Scientist: The target is a Streptomyces SseB protein N-terminal domain-containing protein.

Target sequence: MSLADEVAAAHAGDPNPAALVGEFRRTPVLIPLVNDSLMTAELSGIRWLYAFSDEQELARFAVSRGAAPETELSYARAVGARLLDVVIPAIEGPAGVVLDAGSEQGMVFPPVSGIVPDSVAIDLTEPGKADSRPDAPVAGGAA

Starting minibinder: SPPNEITVREAFKRHAQRLAKLAPKWGELSPEKRRAFINFLRIISPYTEEAEKVLKEFEKAEQ

Folding the sequences together gives this model.
């Protein structure tokens, strides 16, 4: 079963959090770059790293933010495991990933045990911050 | 090495081209998938002529 299948099941009310995380970790995703820096946003004390399933999802997001057809989009490629295990711990403060922002098939991977390394999981280090998330079903771990 | 770069137009063009490769199997797709592909092509058609061409082909096949 693919990441897309697990995301669809979650949106249909039948999430499998461990499978969602596992498929995300194995899936290549696009990470937008702004002046060679990662595109992030902060919400409720958590820094959210943007990631996209493919170029059309990235372009759809850019259009929702006012991009024109000729607008150039810069991005790096990485598997989800690299994002969760390497990139997230390198970000100062608690951080998570938002996959396919602006899409009804979006997914959130918060900085909690079972998703990010224990050393940066806020439910293990900072109780009380685990409830911050965008308007999308939460992949694995605490809600 | 430099990061990947792509325009919005080219991203949508490539996606339309990938969907066009499904034309030989159009009848084997579920009605739900066919509707989703047509709806997406309608959304992106203002951004590239390739999507408009593919959309017209799929709408004709759906009739």
């Amino acid at each position: 079963m693919s990441l897309a299948d697990e995301v669809a099941a979650a949106h249909a009310g039948d999430p499998n959090p461990a499978a969602l995380v596992g498929e995300f970790r194995r899936t290549p995703v696009l990470i937008p770059l702004v002046n060679d820096s990662l595109m992030t946003a902060e919400l409720s004390g958590i820094r959210w790293l943007y990631a996209f399933s493919d170029e059309q999802e990235l372009a759809r997001f850019a259009v929702s933010r006012g991009a024109a057809p000729e607008t150039e989009l810069s991005y790096a490629r990485a598997v989800g495991a690299r994002l969760l295990d390497v990139v997230i711990p390198a970000i100062e403060g608690p951080a998570g990933v938002v996959l396919d922002a602006g899409s009804e098939q979006g997914m959130v991977f918060p900085p909690v045990s079972g998703i990010v390394p224990d050393s940066v999981a806020i439910d293990l280090t900072e109780p009380g911050k685990a409830d911050s998330r965008p308007d999308a079903p939460v992949a694995g771990g605490a809600a | 090495s430099p990061p990947n770069e792509i325009t919005v137009r080219e991203a949508f063009k490539r996606h339309a081209q990938r969907l066009a490769k499904l034309a030989p199997k159009w009848g084997e797709l579920s009605p739900e998938k066919r509707r989703a592909f047509i709806n997406f092509l309608r959304i992106i058609s203002p951004y590239t002529e390739e999507a408009e061409k593919v959309l017209k082909e799929f709408e004709k096949a759906e009739q």

All structures and binding effects here are computed, not measured.

The first trial is F40R, in the binder's second helix, where Phe40 rests against target Gln56 and Arg60. Is it beneficial for binding?

Colleague: Yes, it is predicted to help, and the variant becomes the template for further mutations. Arg40 lies against target Arg60 despite their like charges, and binder Val8 gains contact with target Ala59. A polar side chain may suit this polar patch better than a phenyl ring.

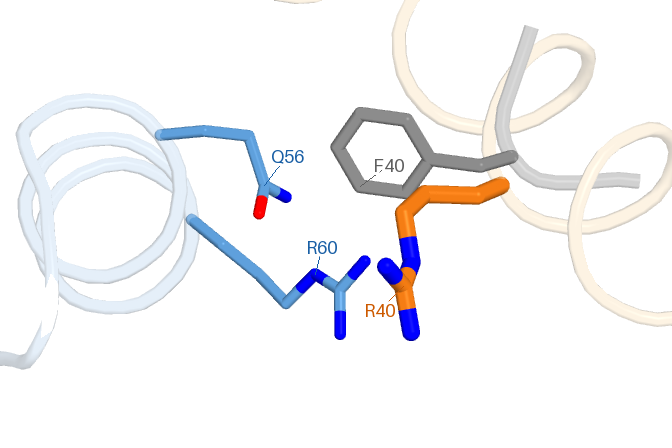
F40R beside target Gln56 and Arg60, with the old side chain gray, the new one orange and target residues blue. Throughout, dashed lines are the polar contacts of just the one model drawn; a bond that most other predictions lack is treated as absent in the text.

Scientist: In the binder's strand, Ile6 touches target Glu55 and pairs backbones with Leu73. In its first helix, Val8 sits among target Ala59, Pro69 and Leu73. What is the net effect of I6R with V8A?

Colleague: A large predicted loss, with no reliable bound structure. Both mutations reduce hydrophobic packing surface, a plausible cause, but their effects cannot be separated.

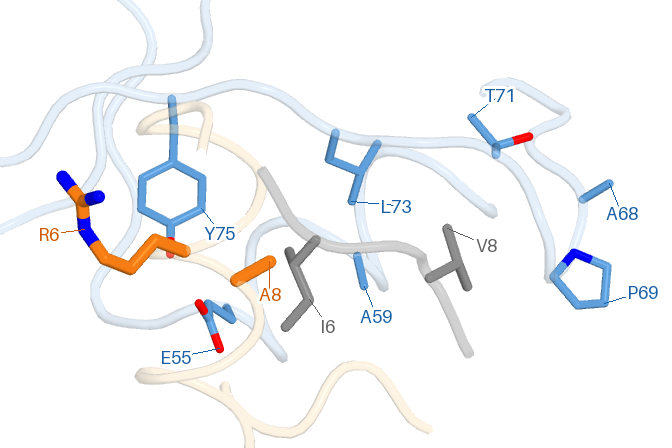
I6R and V8A, overlaid on the template's pose, near target Glu55, Pro69 and Leu73.

Scientist: Binder Pro3 contacts target Leu33, and binder Asn4 meets target Tyr75. Binder Arg9 and Tyr47 share target Pro69, also reaching Glu70 and Val63 respectively. True or false: combining P3M, N4L, R9Y and Y47E strengthens binding.

Colleague: False; predicted binding is far weaker. No convincing complex emerges, so contacts cannot show which mutation is responsible.

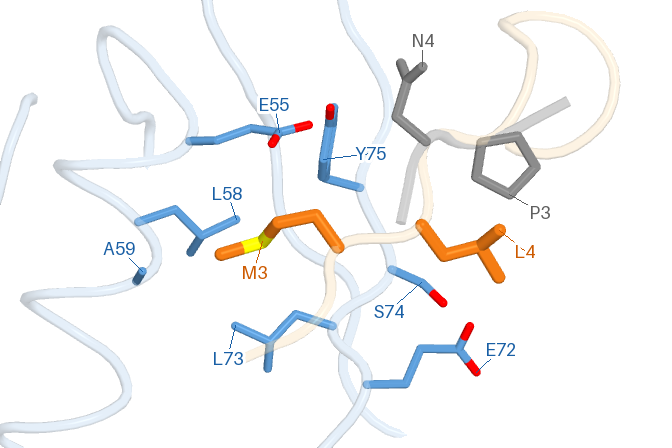
P3M and N4L near target Glu55, Ser74 and Tyr75.

Scientist: Binder Glu5 lies against target Glu72 and Ser74, and binder Arg40 against target Arg60. Is E5K with R40T beneficial?

Colleague: Yes, predicted binding improves, and both enter the template. Lys5 keeps the same neighbours, Thr40 touches target Gln56, and binder Ile43 and Ile44 reach target Arg60. Removing two like-charge pairings may explain the gain.

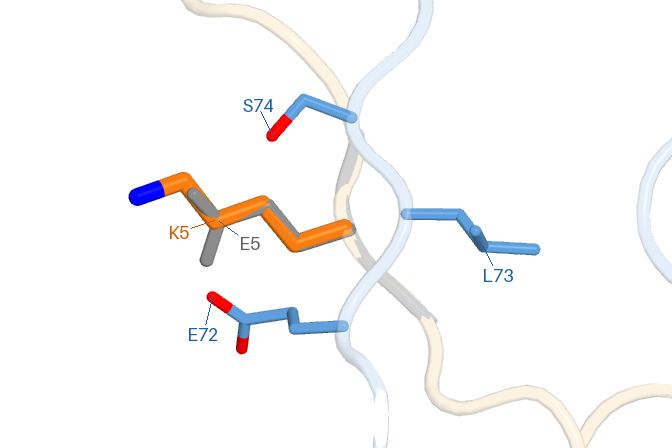
E5K beside target Glu72 and Ser74.

Scientist: What is the net effect of V8F, where valine nestles against target Ala59, Pro69 and Leu73?

Colleague: A large computed loss, and the binder cannot be placed with confidence. The ring is probably too big for that hollow.

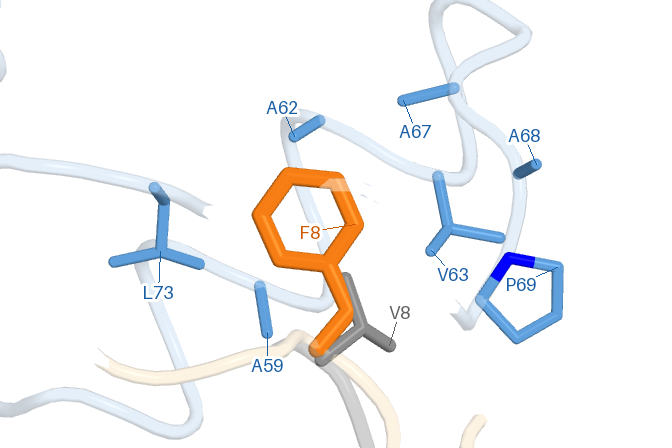
V8F among target Ala59, Val63, Pro69 and Leu73.

Scientist: Binder Asn4 pairs backbones with target Tyr75, and binder Thr40 touches target Gln56. True or false: N4S with T40R strengthens binding.

Colleague: False; modelled binding weakens. Ser4 preserves the pairing. Arg40 forms a salt bridge with target Glu57 but approaches Arg60, which loses contact with binder Ile43 and Ile44, possibly a poor trade.

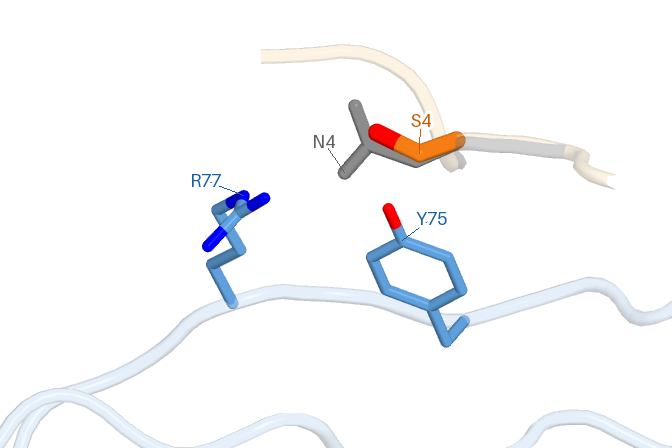
N4S beside target Tyr75 and Arg77.

Scientist: Is T40R alone beneficial, replacing that threonine on target Gln56?

Colleague: No, it is predicted to be detrimental. Arg40 touches target Gln56 and bridges to Glu57, but again sits near Arg60, and both isoleucine contacts vanish. Threonine is preferred in this template, perhaps because it avoids repulsion and leaves room for that packing.

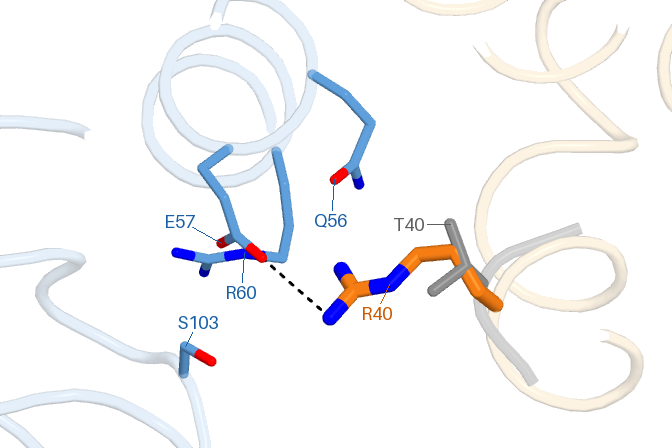
T40R near target Gln56, Glu57 and Arg60.

Scientist: Binder Asn4 touches target Tyr75, and binder Val8 fills its hollow. Binder Arg14 and His15 meet target Glu55 and Gln56 respectively. What is the net effect of N4E, V8I, R14K and H15A?

Colleague: A large predicted loss. Glu4 gains a salt bridge to target Arg77, Ile8 touches more residues, and Lys14 and Ala15 keep their partners, but binder Ile43 and Ile44 leave target Arg60. These contacts do not readily explain so steep a drop.

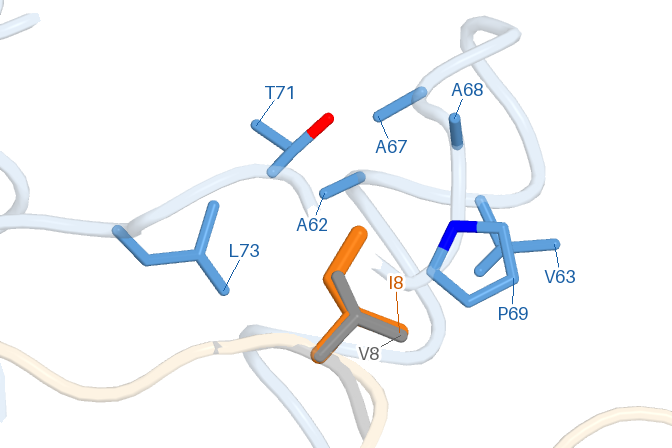
V8I among target Ala62, Val63, Pro69 and Leu73.

Scientist: Binder Asn4 both rests on target Tyr75 and bonds to its backbone. True or false: N4G strengthens binding.

Colleague: False; predicted binding is essentially unchanged, and the template keeps asparagine. Gly4 loses the packing but retains the backbone hydrogen bond, suggesting that the asparagine side chain adds little.

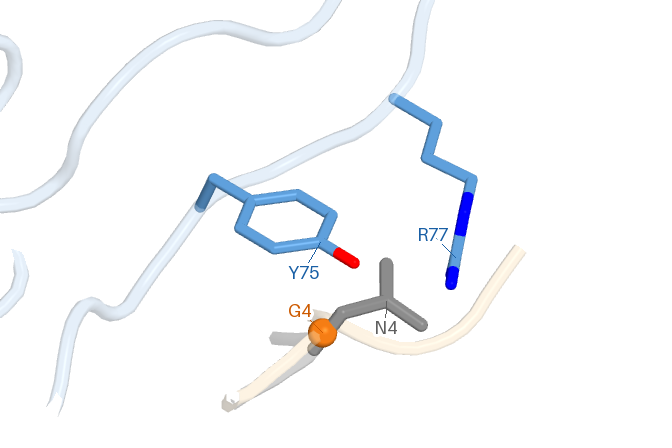
N4G beside target Tyr75 and Arg77.

Scientist: Are N4E, V8I, H15L and I43E beneficial together? The old residues touch target Tyr75, Pro69, Gln56 and Arg60 respectively.

Colleague: No, binding is expected to weaken. Binder Glu4, Lys5 and Glu43 form salt bridges with target Arg77, Glu72 and Arg60, while binder Phe12 and Ile44 lose target Gln56 and Arg60. Ile8 may crowd its hollow, though its effect is not isolated.

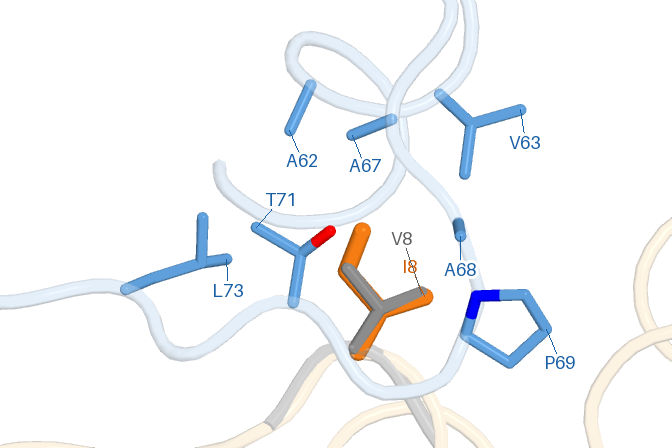
V8I surrounded by target Ala62, Val63, Ala67 and Pro69.

Scientist: Binder Lys5 lies against target Glu72 and Ser74, and binder Arg9 against target Pro69. What is the net effect of K5R with R9G?

Colleague: A large modelled loss. Arg5 bridges to target Glu72 but leaves Ser74, Gly9 keeps only its backbone bond, and binder Ile43 and Ile44 lose target Arg60. Glycine may also destabilize the first helix.

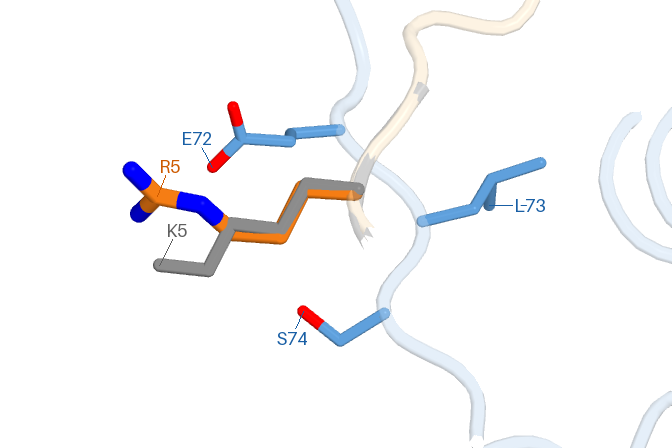
K5R beside target Glu72 and Ser74.

Scientist: Binder Lys5, Arg14 and His15 meet target Glu72, Glu55 and Gln56 respectively, and binder Tyr47 covers target Val63 and Pro69. True or false: combining K5F, R14H, H15E and Y47Q strengthens binding.

Colleague: False; computed binding falls sharply, with no dependable bound arrangement. Giving up the Arg14 salt bridge and the Tyr47 ring could both contribute.

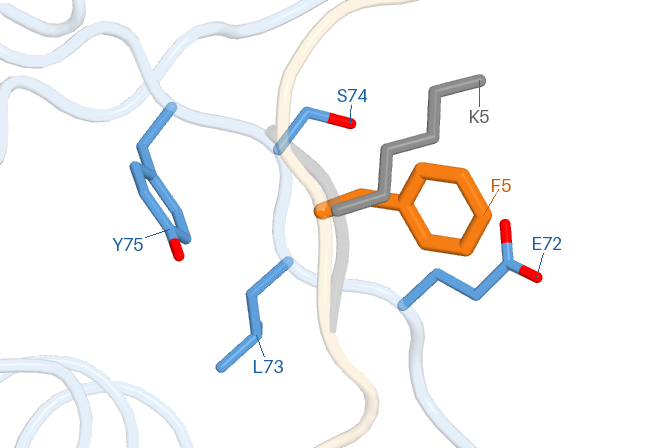
K5F near target Glu72, Ser74 and Tyr75.

Scientist: Binder Ile6 leans on target Glu55, and binder Ile44 on target Arg60. Is I6R with I44Y beneficial?

Colleague: No, it is predicted to be highly detrimental, leaving the binder's placement uncertain. Both trials containing I6R end this way, suggesting that arginine suits this strand position poorly, although it never appears alone.

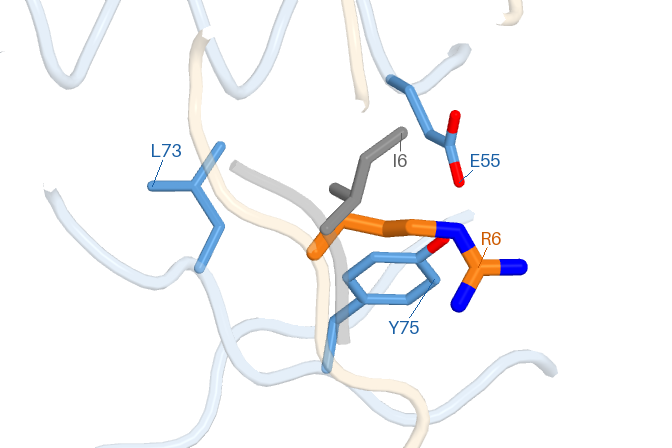
I6R near target Glu55, Leu73 and Tyr75.

Scientist: Binder Asn4 touches target Tyr75, binder His15 and Thr40 share target Gln56, and binder Ile43 meets target Arg60. What is the net effect of N4E, H15F, T40R and I43E?

Colleague: A predicted gain, and all four enter the template. Glu4 hydrogen-bonds to target Tyr75 and bridges to Arg77, despite nearby Glu55. Phe15 rests on target Gln56, and binder Arg18 gains a salt bridge to target Asp54. Arg40 bonds with target Gln56 and Glu57, while Glu43 pairs with target Arg60, perhaps offsetting the repulsion that accompanies T40R alone.

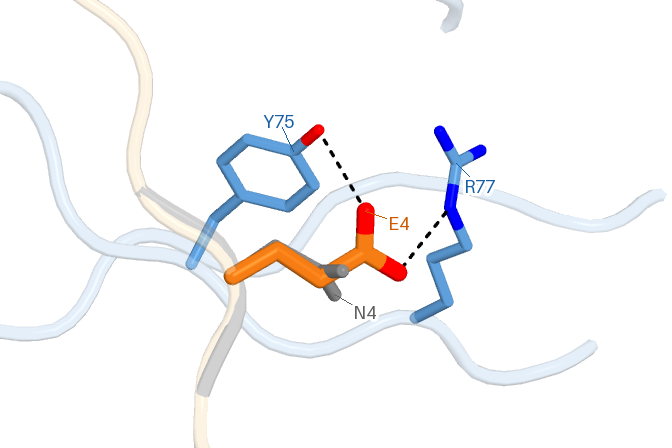
N4E beside target Tyr75 and Arg77.

Scientist: Binder Arg9 contacts target Pro69, and binder Glu43 bridges to target Arg60. True or false: R9N with E43N strengthens binding.

Colleague: False; binding is expected to be much weaker. Asn9 keeps its contacts, but Asn43 finds no lasting partner, and binder Val8 loses its backbone bond to target Pro69. Binder Glu4 and Ile6 also lose some packing. The missing salt bridge probably contributes.

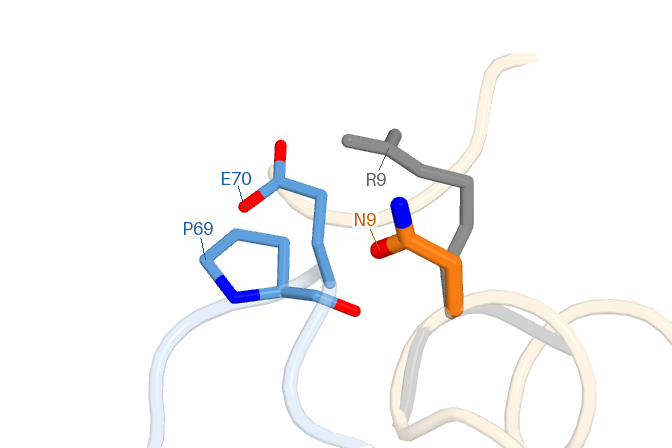
R9N beside target Pro69 and Glu70.

Scientist: Is R9K with R40I beneficial? Binder Arg9 rests on target Pro69, and binder Arg40 engages target Gln56, Glu57 and Arg60.

Colleague: No, predicted binding declines. Lys9 preserves its contacts, whereas Ile40 only grazes target Gln56. Losing the hydrogen bond and salt bridge at position 40 seems the likelier cause.

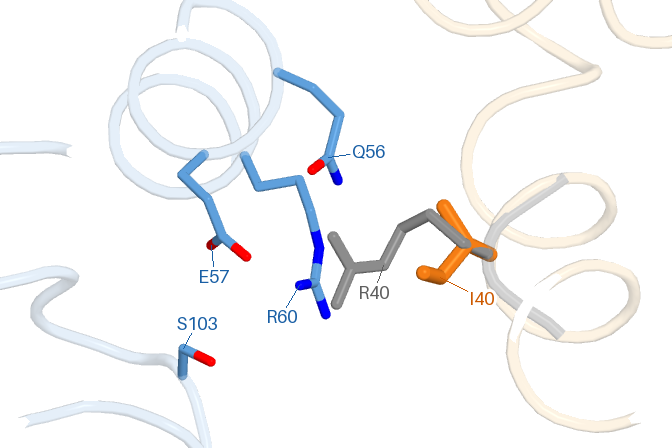
R40I near target Gln56, Glu57 and Arg60.

Scientist: What is the net effect of F15H, where phenylalanine lies against target Gln56?

Colleague: A computed loss. His15 still touches that glutamine, but binder Arg18 no longer bridges to target Asp54. Phenylalanine may seat this part of the helix better.

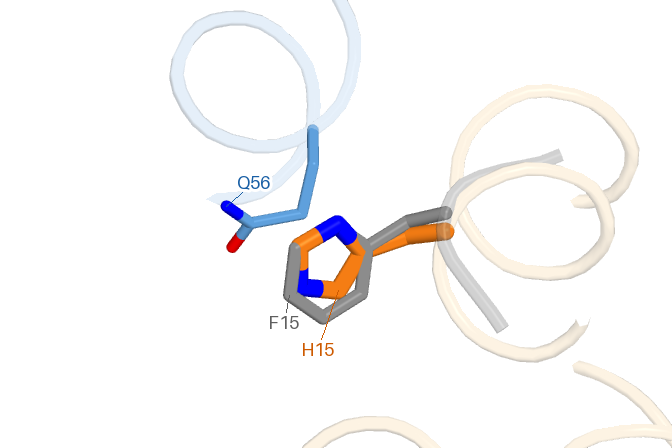
F15H beside target Gln56.

Scientist: Binder Glu4 engages target Tyr75 and Arg77, and binder Tyr47 covers target Val63 and Pro69. True or false: E4V with Y47M strengthens binding.

Colleague: False; modelled binding weakens. Met47 keeps both neighbours and Val4 keeps the backbone pairing, but the extra hydrogen bond to target Tyr75 and the salt bridges to target Arg77 and Asp54 disappear. Those polar losses may account for the decline.

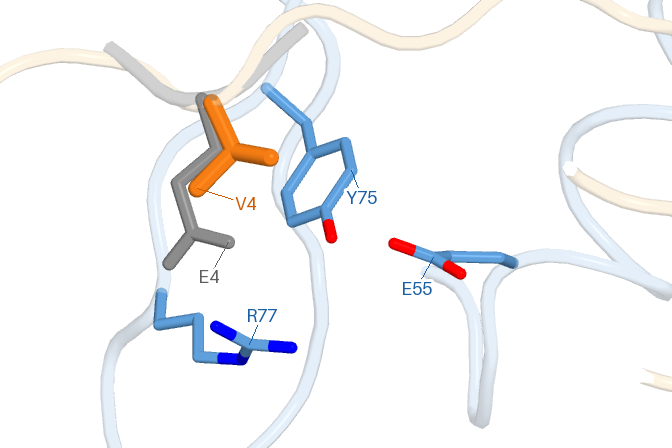
E4V near target Glu55, Tyr75 and Arg77.

Scientist: Which design ranks highest overall?

Colleague: The variant carrying N4E, E5K, H15F, F40R and I43E relative to the start. Its predicted binding is far better than the starting design's, and its interface is modelled with confidence.

Final minibinder: SPPEKITVREAFKRFAQRLAKLAPKWGELSPEKRRAFINRLREISPYTEEAEKVLKEFEKAEQ

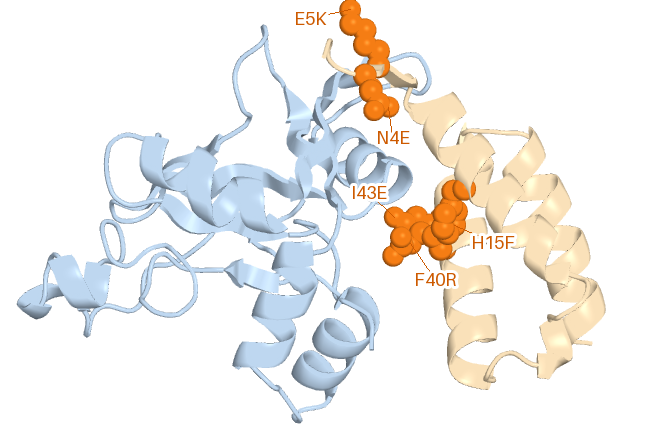
The final complex, with the target pale blue, the binder pale orange and side chains that differ from the start as orange spheres.

Scientist: What does this target want from a binder?

Colleague: The predictions favor a short strand whose positions 4 and 6 pair backbones with target Tyr75 and Leu73, with isoleucine kept at 6. Compact Val8 fits among target Ala59, Pro69 and Leu73, while binder Phe12 and Tyr47 cover target Val63, binder Arg9 rests on target Pro69, and binder Phe15 lies against target Gln56.

Around that core, they favor complementary charges: binder Glu4 and Glu43 opposite target Arg77 and Arg60, and binder Lys5, Arg14 and Arg18 opposite target Glu72, Glu55 and Asp54. Position 40 appears to want a polar residue suited to its context, since threonine beats arginine alongside Ile43, yet the top design pairs Arg40 with Glu43.

The clearest thing to avoid is a bulky ring at position 8. Variants replacing Ile6, Arg9, Arg14 or Tyr47 also lose predicted binding, though always alongside other mutations.